# A nanobody against a cyanobacterial nucleotidyl transferase domain

The surface covered by the binder was made up of helices, a β-strand and a short acidic loop, with aromatic and aliphatic side chains lying among charged ones. It belonged to a polymerase nucleotidyl transferase domain-containing protein from Synechococcales, and the binder was a nanobody (VHH) of 112 residues. All structures and outcomes described here were predicted by computation, and none was checked by experiment.

Target sequence: MATLSAIRQERRSLRLAELKQGVRVVLEDHPLGEVWLFGSLARGDWDAFSDVDLLAISASSADARNLADALQSAGLGDDVLALSTDDWQRLRSGDDPYWRVIGAEALRLDTP

Starting nanobody: EVQLVESGGGLVQAGGSLRLSCVASGITFSLIYTAWYRQPPGNERDWVATIDDDEAYYADSVKGRFTVSRDNAKNTLYLQMNSLEPEDTATYYCWDFKTNIWGQGTLVTVSS

This is the structural model for those sequences.
């Protein structure tokens, strides 16, 4: 008999696989982009009603915004933040605890 | 299109107070995920405060002196700055990190 914990873990793994496949398709048109997952799905405390939080990263803020819009249009994330590579590096190692938590928990989803 | 406009800066003597405002315009109601940064003359931008929903975080150098608050009805973020010191002299920016949009900044000069 499967426990509720085992069922939740299996659903999380399936959701992650779906996200990675969708991200791979979107990145065909955004070859220098990176996509990171953060929030409850990245931490493993996700449920079916939780938001999917993504970071769209590219060399420029404009390119990152284009990637974020594409991810949202593909239905891959509920909140998609757009950052340049430089801003992402600065925030994840900076003084703002909000961004340090995101930096510590974030998982790469892109498959270059 | 989302735009952020800071105001309330000016010249103030040490020990004084100022209240900065950041007003968001456009169709996005995004000031839920906002930060204040400051750039002292000739230096890089430093993190000051972040508000996430109703939870606020502060840099050590301003903790106890600065308070961030939000008025959702006016789509406005505030930074109340008390016990100002010459080291607080900087251009203050608000940053909406959901849209990755920065304001133009408002100059605060604290004279001794």
């Amino acid at each position: 008999m499967a426990t509720l914990s085992a069922i939740r873990q299996e659903r999380r793994s399936l959701r992650l696989a779906e996200l990675k496949q969708g991200v791979r398709v979107v990145l065909e048109d955004h070859p220098l982009g990176e996509v990171w997952l953060f929030g409850s799905l990245a931490r493993g405390d996700w449920d079916a009603f939780s938001d999917v939080d993504l970071l769209a990263i590219s060399a420029s803020s404009a390119d990152a915004r284009n990637l974020a819009d594409a991810l949202q249009s593909a239905g891959l994330g509920d909140d998609v933040l757009a950052l340049s590579t430089d801003d992402w590096q600065r925030l994840r190692s900076g003084d703002d605890p909000y961004w340090r938590v995101i930096g510590a928990e974030a998982l790469r989803l892109d498959t270059p | 299109e989302v735009q952020l406009v800071e105001s309330g800066g000016g010249l103030v003597q040490a020990g004084g107070s100022l209240r900065l405002s950041c007003v968001a315009s456009g169709i996005t109601f995004s000031l839920i995920y906002t930060a204040w940064y400051r750039q002292p003359p000739g230096n890089e931008r430093d993190w000051v405060a972040t508000i996430d929903d109703d939870e606020a975080y502060y840099a050590d150098s301003v903790k106890g002196r600065f308070t961030v608050s939000r008025d959702n009805a006016k789509n406005t973020l505030y930074l109340q700055m008390n016990s100002l010191e010459p080291e607080d002299t900087a251009t203050y920016y608000c940053w909406d990190f959901k849209t990755n949009i920065w304001g133009q900044g408002t100059l605060v000069t604290v004279s001794s």

Residues were numbered sequentially along each chain, without an antibody numbering scheme. Each variant was made from, and compared with, the best design up to that point, called the working design.

## The target's loop and aromatic helix

On the starting nanobody, Y57K was predicted to loosen binding greatly. Tyr57 in CDR2 had rested against the target's Pro97, whereas the lysine variant could not be placed reliably on the target. An aromatic ring offers proline a flat face, which a flexible, charged lysine probably could not replace.

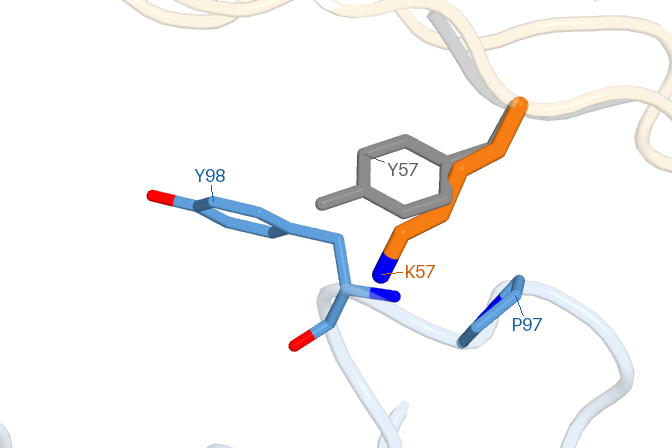
Y57K beside target Pro97 and Tyr98, with the variant laid onto the earlier pose; the old side chain is gray, the new one orange and the target's residues blue. These views use one predicted model apiece and draw its polar contacts as dashes; a bond that most other predictions lack is treated as absent in the text.

Once Y33F, T50N and F97W were made, the binder was expected to grip the target far more loosely. Tyr33 in CDR1 had only grazed the target's Tyr98. Thr50 in CDR2 had hydrogen-bonded to the target's Asp96 and lain against its Tyr98, while Phe97 in CDR3 had met its Tyr98 and Trp99. No dependable binding arrangement emerged. The larger side chains at 50 and 97 may have fitted poorly, but their effects could not be separated.

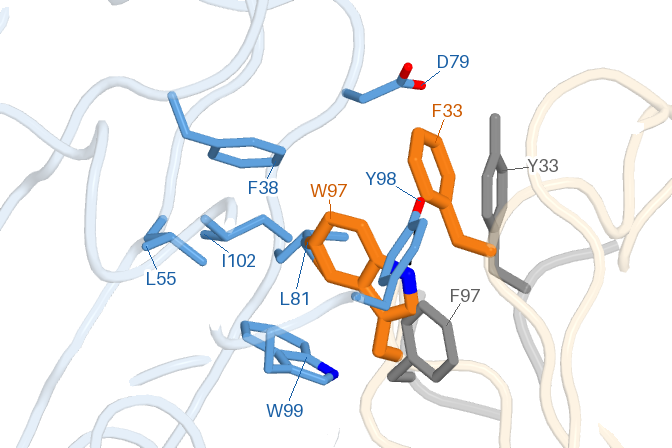
F97W and Y33F, with target residues including Leu81, Tyr98 and Trp99.

When W95Y, F97E and K98V were tried in CDR3, modelled binding dropped. The binder shifted: its Tyr95 hydrogen-bonded to the target's Trp99, replacing tryptophan's packing against Leu91 and Trp99. Binder Glu97 still touched the target's Tyr98 but brought a negative charge near its Asp96, and binder Val98 lacked the lysine's salt bridge to target Asp79. The framework hydrogen bond to target Asp96 passed from Trp47 to Tyr37, and binder Thr50 and Asp52 left the target's Tyr98. Repulsion and lost packing plausibly both contributed.

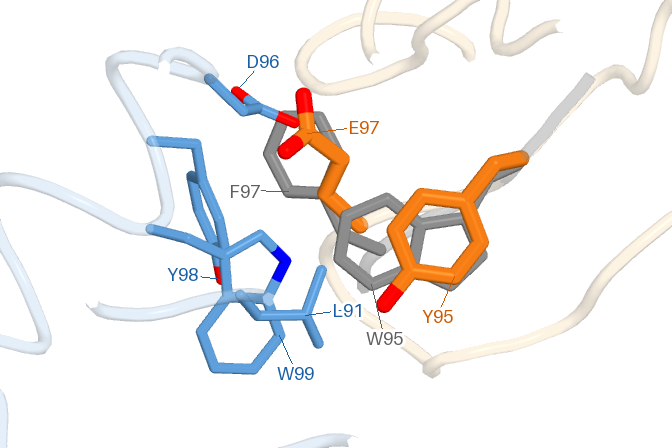
F97E and W95Y among target Leu91, Asp96, Tyr98 and Trp99, with the old binder laid onto the new pose.

The predicted effect of Y33L, T50I and W95M was much weaker binding. The complex was too uncertain to read new contacts from. Isoleucine at 50 lacked the hydroxyl suited to the target's Asp96, and methionine at 95 offered less surface than tryptophan for its Leu91 and Trp99. Either could have mattered, as could the change at 33.

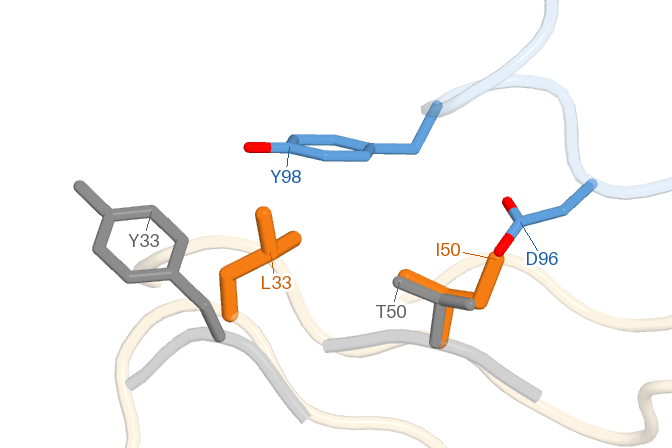
T50I and Y33L near target Asp96 and Tyr98, with the variant laid onto the earlier pose.

## The strand and the surroundings of the target's Tyr98

N100H was flagged for a large predicted loss of affinity. Asn100 in CDR3 had hydrogen-bonded to the backbone of Ala82 in the target's strand, and with histidine no credible pose was found. Because this mutation stood alone, it suggested that the site had little tolerance for a bulkier, rigid ring, even a polar one.

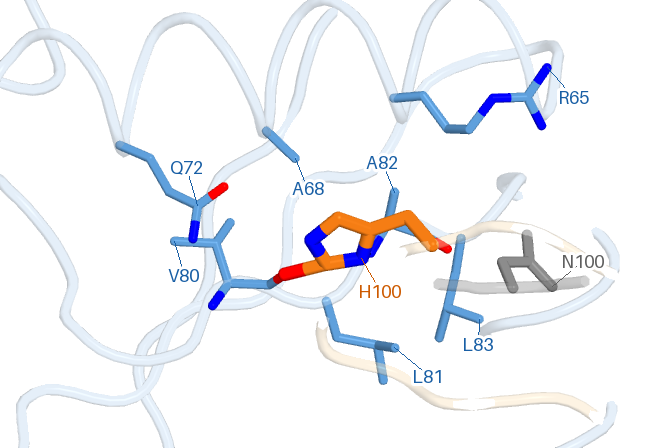
N100H with target Arg65 and the strand from Val80 to Leu83.

With T50V, D52E and F97I, the nanobody was predicted to bind much more loosely. All three original binder residues had touched the target's Tyr98, and the variant had no well-defined position. Valine kept threonine's shape without its hydroxyl, glutamate lengthened the acid, and isoleucine removed an aromatic face. Apparently modest substitutions were therefore not tolerated together.

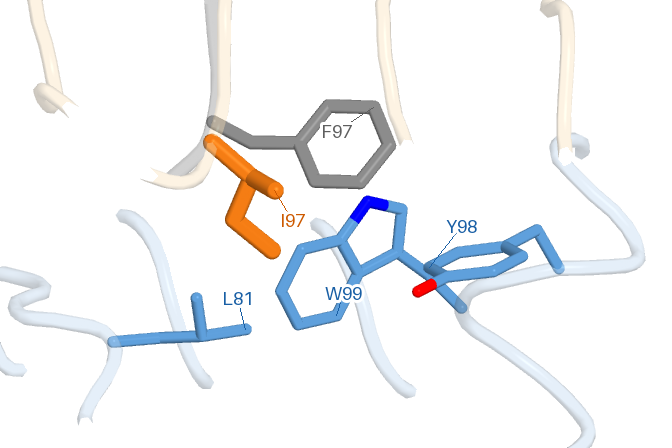
F97I near target Leu81, Tyr98 and Trp99, with the variant laid onto the earlier pose.

After Y33S, the binder was expected to grip the target more tightly than the working design did. The tyrosine had scarcely reached the target's Tyr98, and the serine made no persistent contact, so the contacts did not explain the gain. Y33S was carried forward.

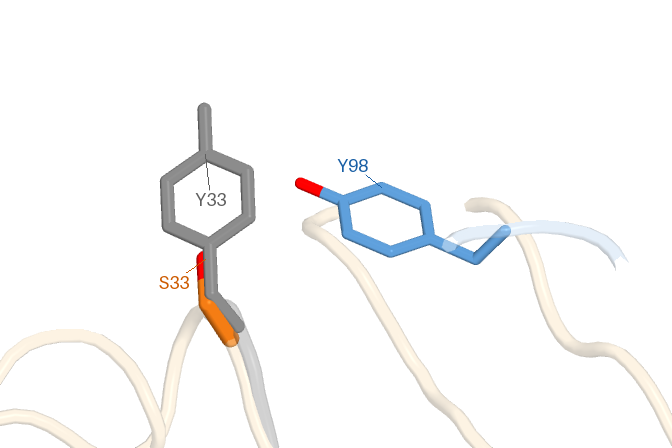
Y33S beside target Tyr98.

Introducing Y57R, F97R and K98R made modelled binding fall steeply. In the working design, binder Tyr57 and Phe97 together covered the target's Pro97, Tyr98 and Trp99. Binder Lys98 paired with target Asp79 and hydrogen-bonded through its backbone to target Arg65. The variant yielded no trustworthy complex, perhaps because charged chains had replaced rings on a largely nonpolar patch.

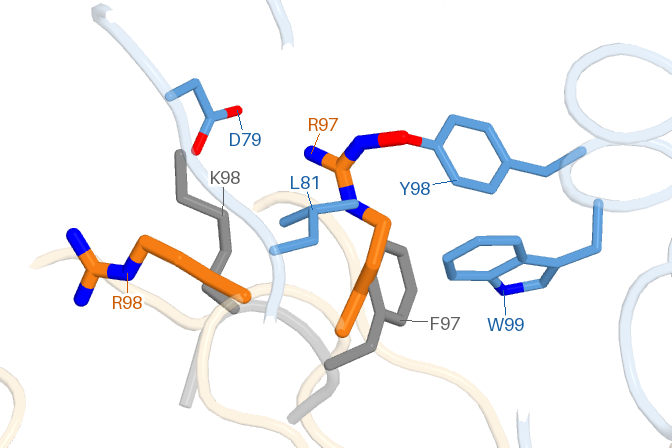
F97R and K98R with target Asp79, Leu81, Tyr98 and Trp99.

The computed consequence of D52L, W95Y and N100L was far weaker binding. Binder Asp52 had lain against the target's Tyr98, and binder Trp95 had spanned its Leu83, Leu91 and Trp99. Leucine at 100 could not supply a side-chain hydrogen bond to the target's Ala82, and tyrosine at 95 offered a smaller ring. With the pose unresolved, these remained possible causes only.

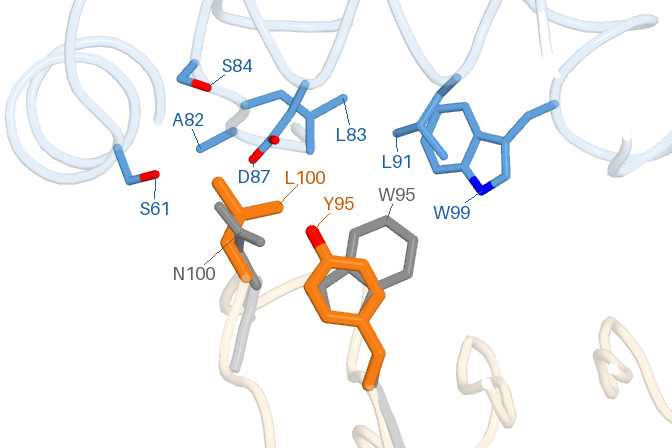
N100L and W95Y near target Ala82, Leu83, Leu91 and Trp99, with the variant laid onto the earlier pose.

D52H was marked as roughly neutral for predicted affinity. The histidine kept the aspartate's contact with the target's Tyr98 and added a hydrogen bond to it, while binder Thr50 settled against target Asp96. These additions brought no clear predicted benefit, and the working design was unchanged.

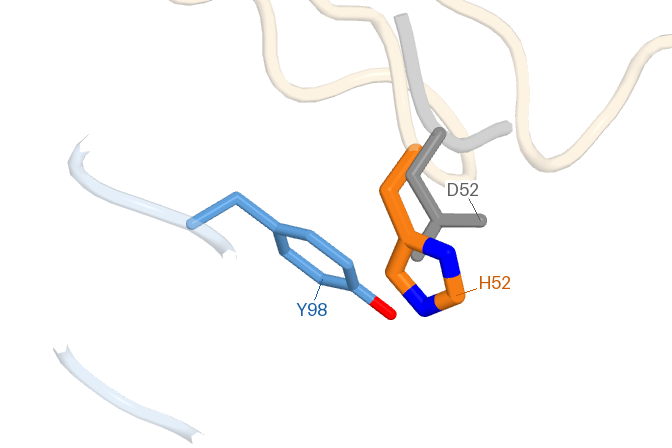
D52H beside target Tyr98.

## CDR3 near the target's Arg65, and neighbouring CDR1

Carrying S30G, T34M and N100S, the nanobody was predicted to bind much like the working design. CDR1 positions 30 and 34 made no lasting contact before or after. Binder Ser100 preserved the hydrogen bond to target Ala82, suggesting that a small polar residue sufficed there. Binder Lys98 gained a backbone hydrogen bond with that alanine but lost its salt bridge to target Asp79, and the backbone bond to target Arg65 passed from binder Lys98 to Thr99. Binder Thr50 gained packing against target Asp96, while binder Tyr57 left the target's Tyr98. The variant was not retained.

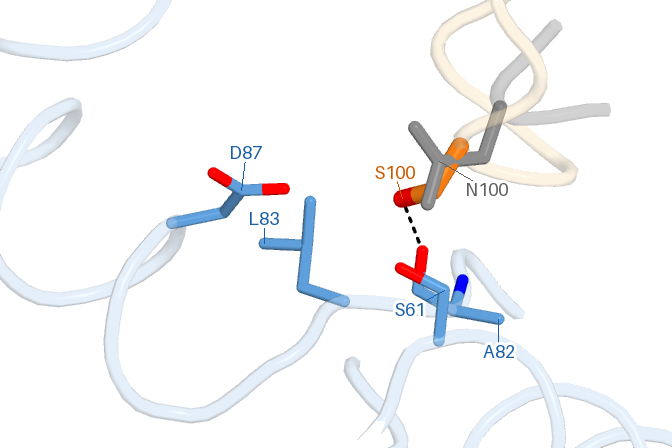
N100S with target Ser61, Ala82, Leu83 and Asp87.

Once D52H, T99R and N100S were combined, the computed grip was tighter than that of the working design. Binder Thr99 had only brushed the target's Arg65. Arginine lay along that residue, hydrogen-bonded to it through the backbone and formed a salt bridge with target Asp69, which may have offset the closeness of the positive charges. Binder Ser100 bonded to target Ala82 and Arg65, His52 stayed against the target's Tyr98, and framework Tyr37 gained a hydrogen bond to target Arg90.

Binder Lys98 exchanged its bonds to target Asp79 and Arg65 for backbone pairing with Ala82, and binder Trp95 lost contact with the target's Trp99. T99R was a plausible contributor, since the other mutations had appeared in neutral variants, but it was never isolated. All three were carried forward.

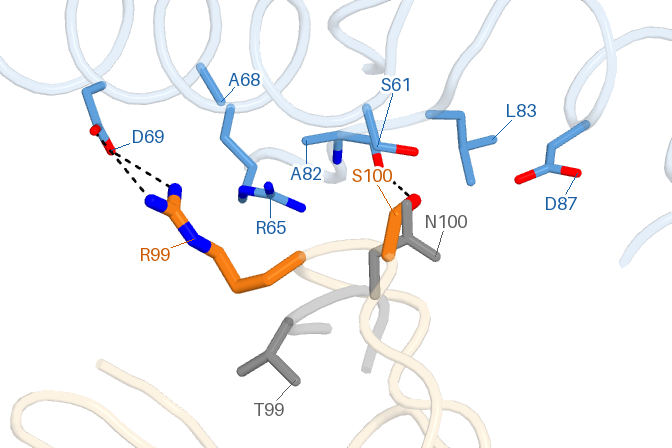
N100S and T99R with target residues including Arg65, Asp69 and Ala82.

When T34M was tried alone, modelled binding held steady. Neither threonine nor methionine at this CDR1 position engaged the target consistently, and the working design stayed as it was.

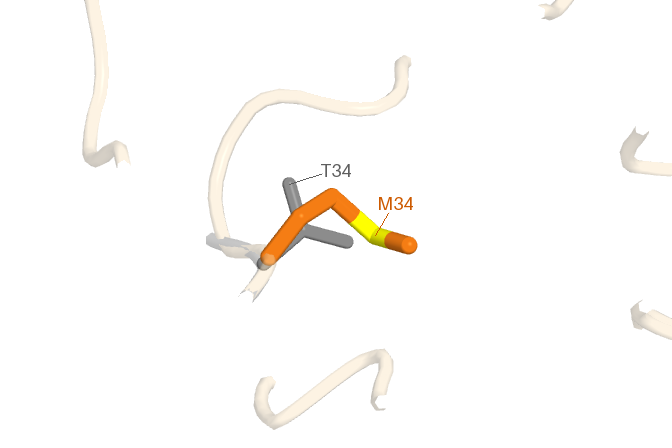
T34M, with no target residue close enough to be drawn.

The predicted result of Y57H, K98R and R99E was much weaker binding. Binder His57 kept contact with the target's Pro97 but not its Tyr98. Binder Arg98 retained the strand contacts and added a hydrogen bond to target Gln72. Binder Glu99 formed a salt bridge with target Arg65, but the bridge to Asp69 disappeared, as did the backbone bonds from binder positions 99 and 100 to Arg65. Ser100 of the binder instead reached target Ser61. Replacing a repulsive charge pair with an attractive one was evidently not enough to compensate within this combination.

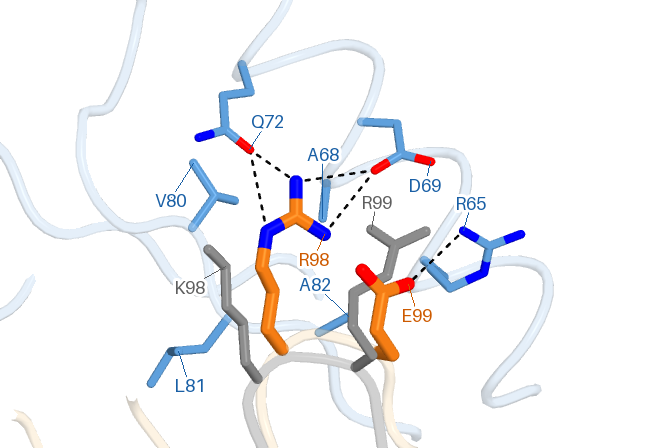
K98R and R99E with target residues including Arg65, Asp69, Gln72 and Leu81.

K98P, R99P and I101F were flagged for a large loss of computed affinity. Binder Pro98 still touched the target's Leu81 but no longer paired with its Ala82. Binder Pro99 made only glancing contact with target Arg65 and no salt bridge to Asp69, and Phe101 lost the isoleucine's light touch on that arginine. Proline lacks a backbone NH and restricts the chain, which probably suited this hydrogen-bonded segment poorly. New contacts from binder Ile32, Ser33 and Trp95 to the target's Tyr98 or Trp99 came with lost packing elsewhere, on its Tyr98 and Leu83.

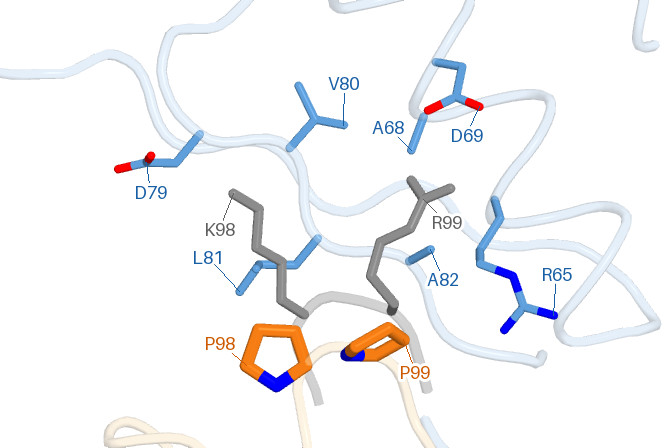
R99P and K98P with target residues including Arg65, Asp69, Leu81 and Ala82.

With Y57V, R99K and S100I, the nanobody was predicted to bind far more loosely, and its placement became uncertain. Lysine conserved the charge that had faced the target's Asp69. Valine, however, removed the ring lying on the target's Pro97 and Tyr98, and isoleucine removed the hydroxyl beside its Ala82. Both echoed earlier losses at those positions, though neither could be singled out.

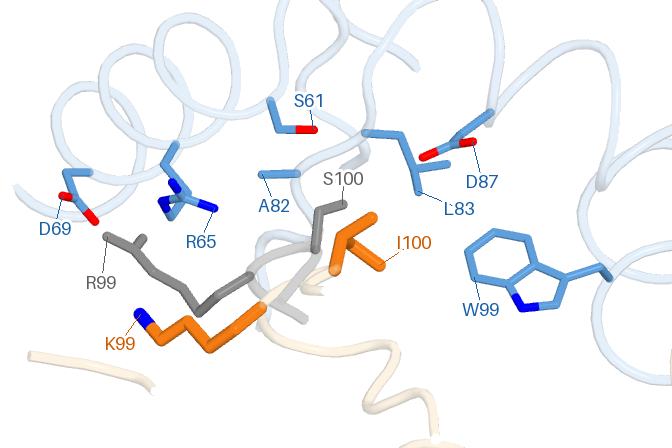
S100I and R99K with target residues including Arg65, Asp69 and Ala82.

## CDR1 and CDR2 between the strand and the aromatic helix

After S30G, S33Y and T34M, the binder was expected to hold the target more tightly than the working design did. Binder Gly30 and Met34 made no stable contact. Unlike the serine, the restored Tyr33 hydrogen-bonded to the target's Asp79 and lay against its Leu81, while framework Tyr37 added packing on target Arg90. Since removing this tyrosine had earlier been favourable, its value seemed to depend on context, perhaps because binder Lys98 no longer paired with Asp79. The mutations were carried forward together, without Tyr33's share being isolated.

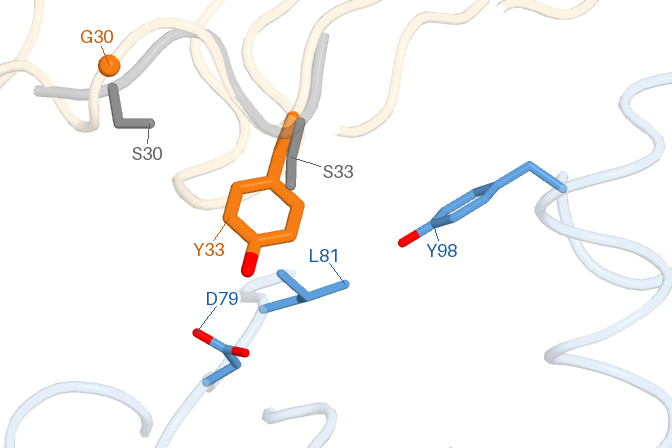
S33Y and S30G with target Asp79, Leu81 and Tyr98.

When Y33G, T50A and H52R were tried, modelled binding dropped sharply. No reliable pose remained. Glycine removed the side chain that had met the target's Asp79 and Leu81, alanine removed the hydroxyl facing its Asp96, and arginine put a long, charged chain beside its Tyr98. Any of these could have contributed.

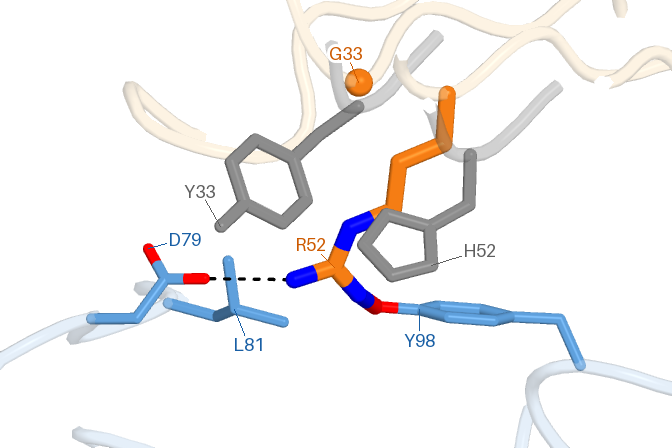
H52R and Y33G with target Asp79, Leu81 and Tyr98.

## The interface as a whole

The best design was the one that took up S30G, S33Y and T34M. It differed from the start by S30G, T34M, D52H, T99R and N100S, position 33 having returned to tyrosine. It was predicted to bind far better than the starting nanobody, with a confidently modelled interface.

Final nanobody: EVQLVESGGGLVQAGGSLRLSCVASGITFGLIYMAWYRQPPGNERDWVATIHDDEAYYADSVKGRFTVSRDNAKNTLYLQMNSLEPEDTATYYCWDFKRSIWGQGTLVTVSS

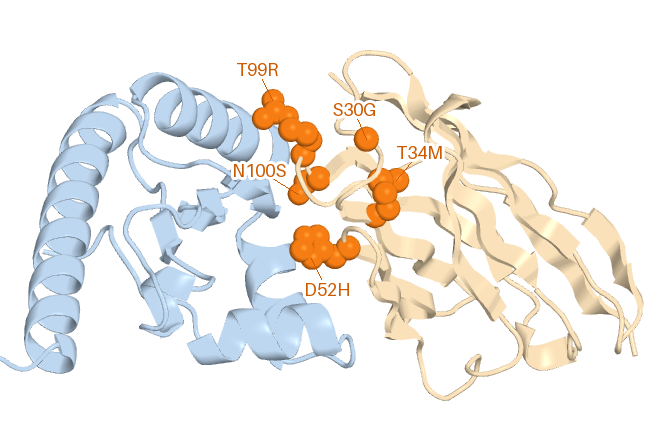
The final complex, with the target in pale blue, the binder in pale orange and side chains differing from the start as orange spheres.

The predictions favoured aromatic cover of the target's nonpolar surface: binder Tyr57 on Pro97 and Tyr98, Phe97 on Tyr98 and Trp99, and Trp95 on Leu83 and Leu91. They also favoured binder Thr50, with its hydroxyl near target Asp96, and accepted aspartate or histidine at 52. Framework Trp47 and Tyr37, never mutated, met the target's acidic loop and Arg90, respectively.

Along the target's strand, the models preferred a residue at binder position 98 able to touch Leu81 and pair with the Ala82 backbone, and a small polar residue, serine or asparagine, at 100. The best designs had arginine at 99, reaching target Asp69. Tyrosine at 33 appeared useful where it could engage target Asp79 and Leu81.

The clearest changes to avoid, each predicted on its own to weaken binding greatly, were lysine at binder position 57 and histidine at 100. On evidence from combinations only, the predictions also disfavoured replacing Thr50, Trp95 or Phe97, and placing prolines at 98 and 99, an acid at 99 or a branched hydrophobic residue at 100.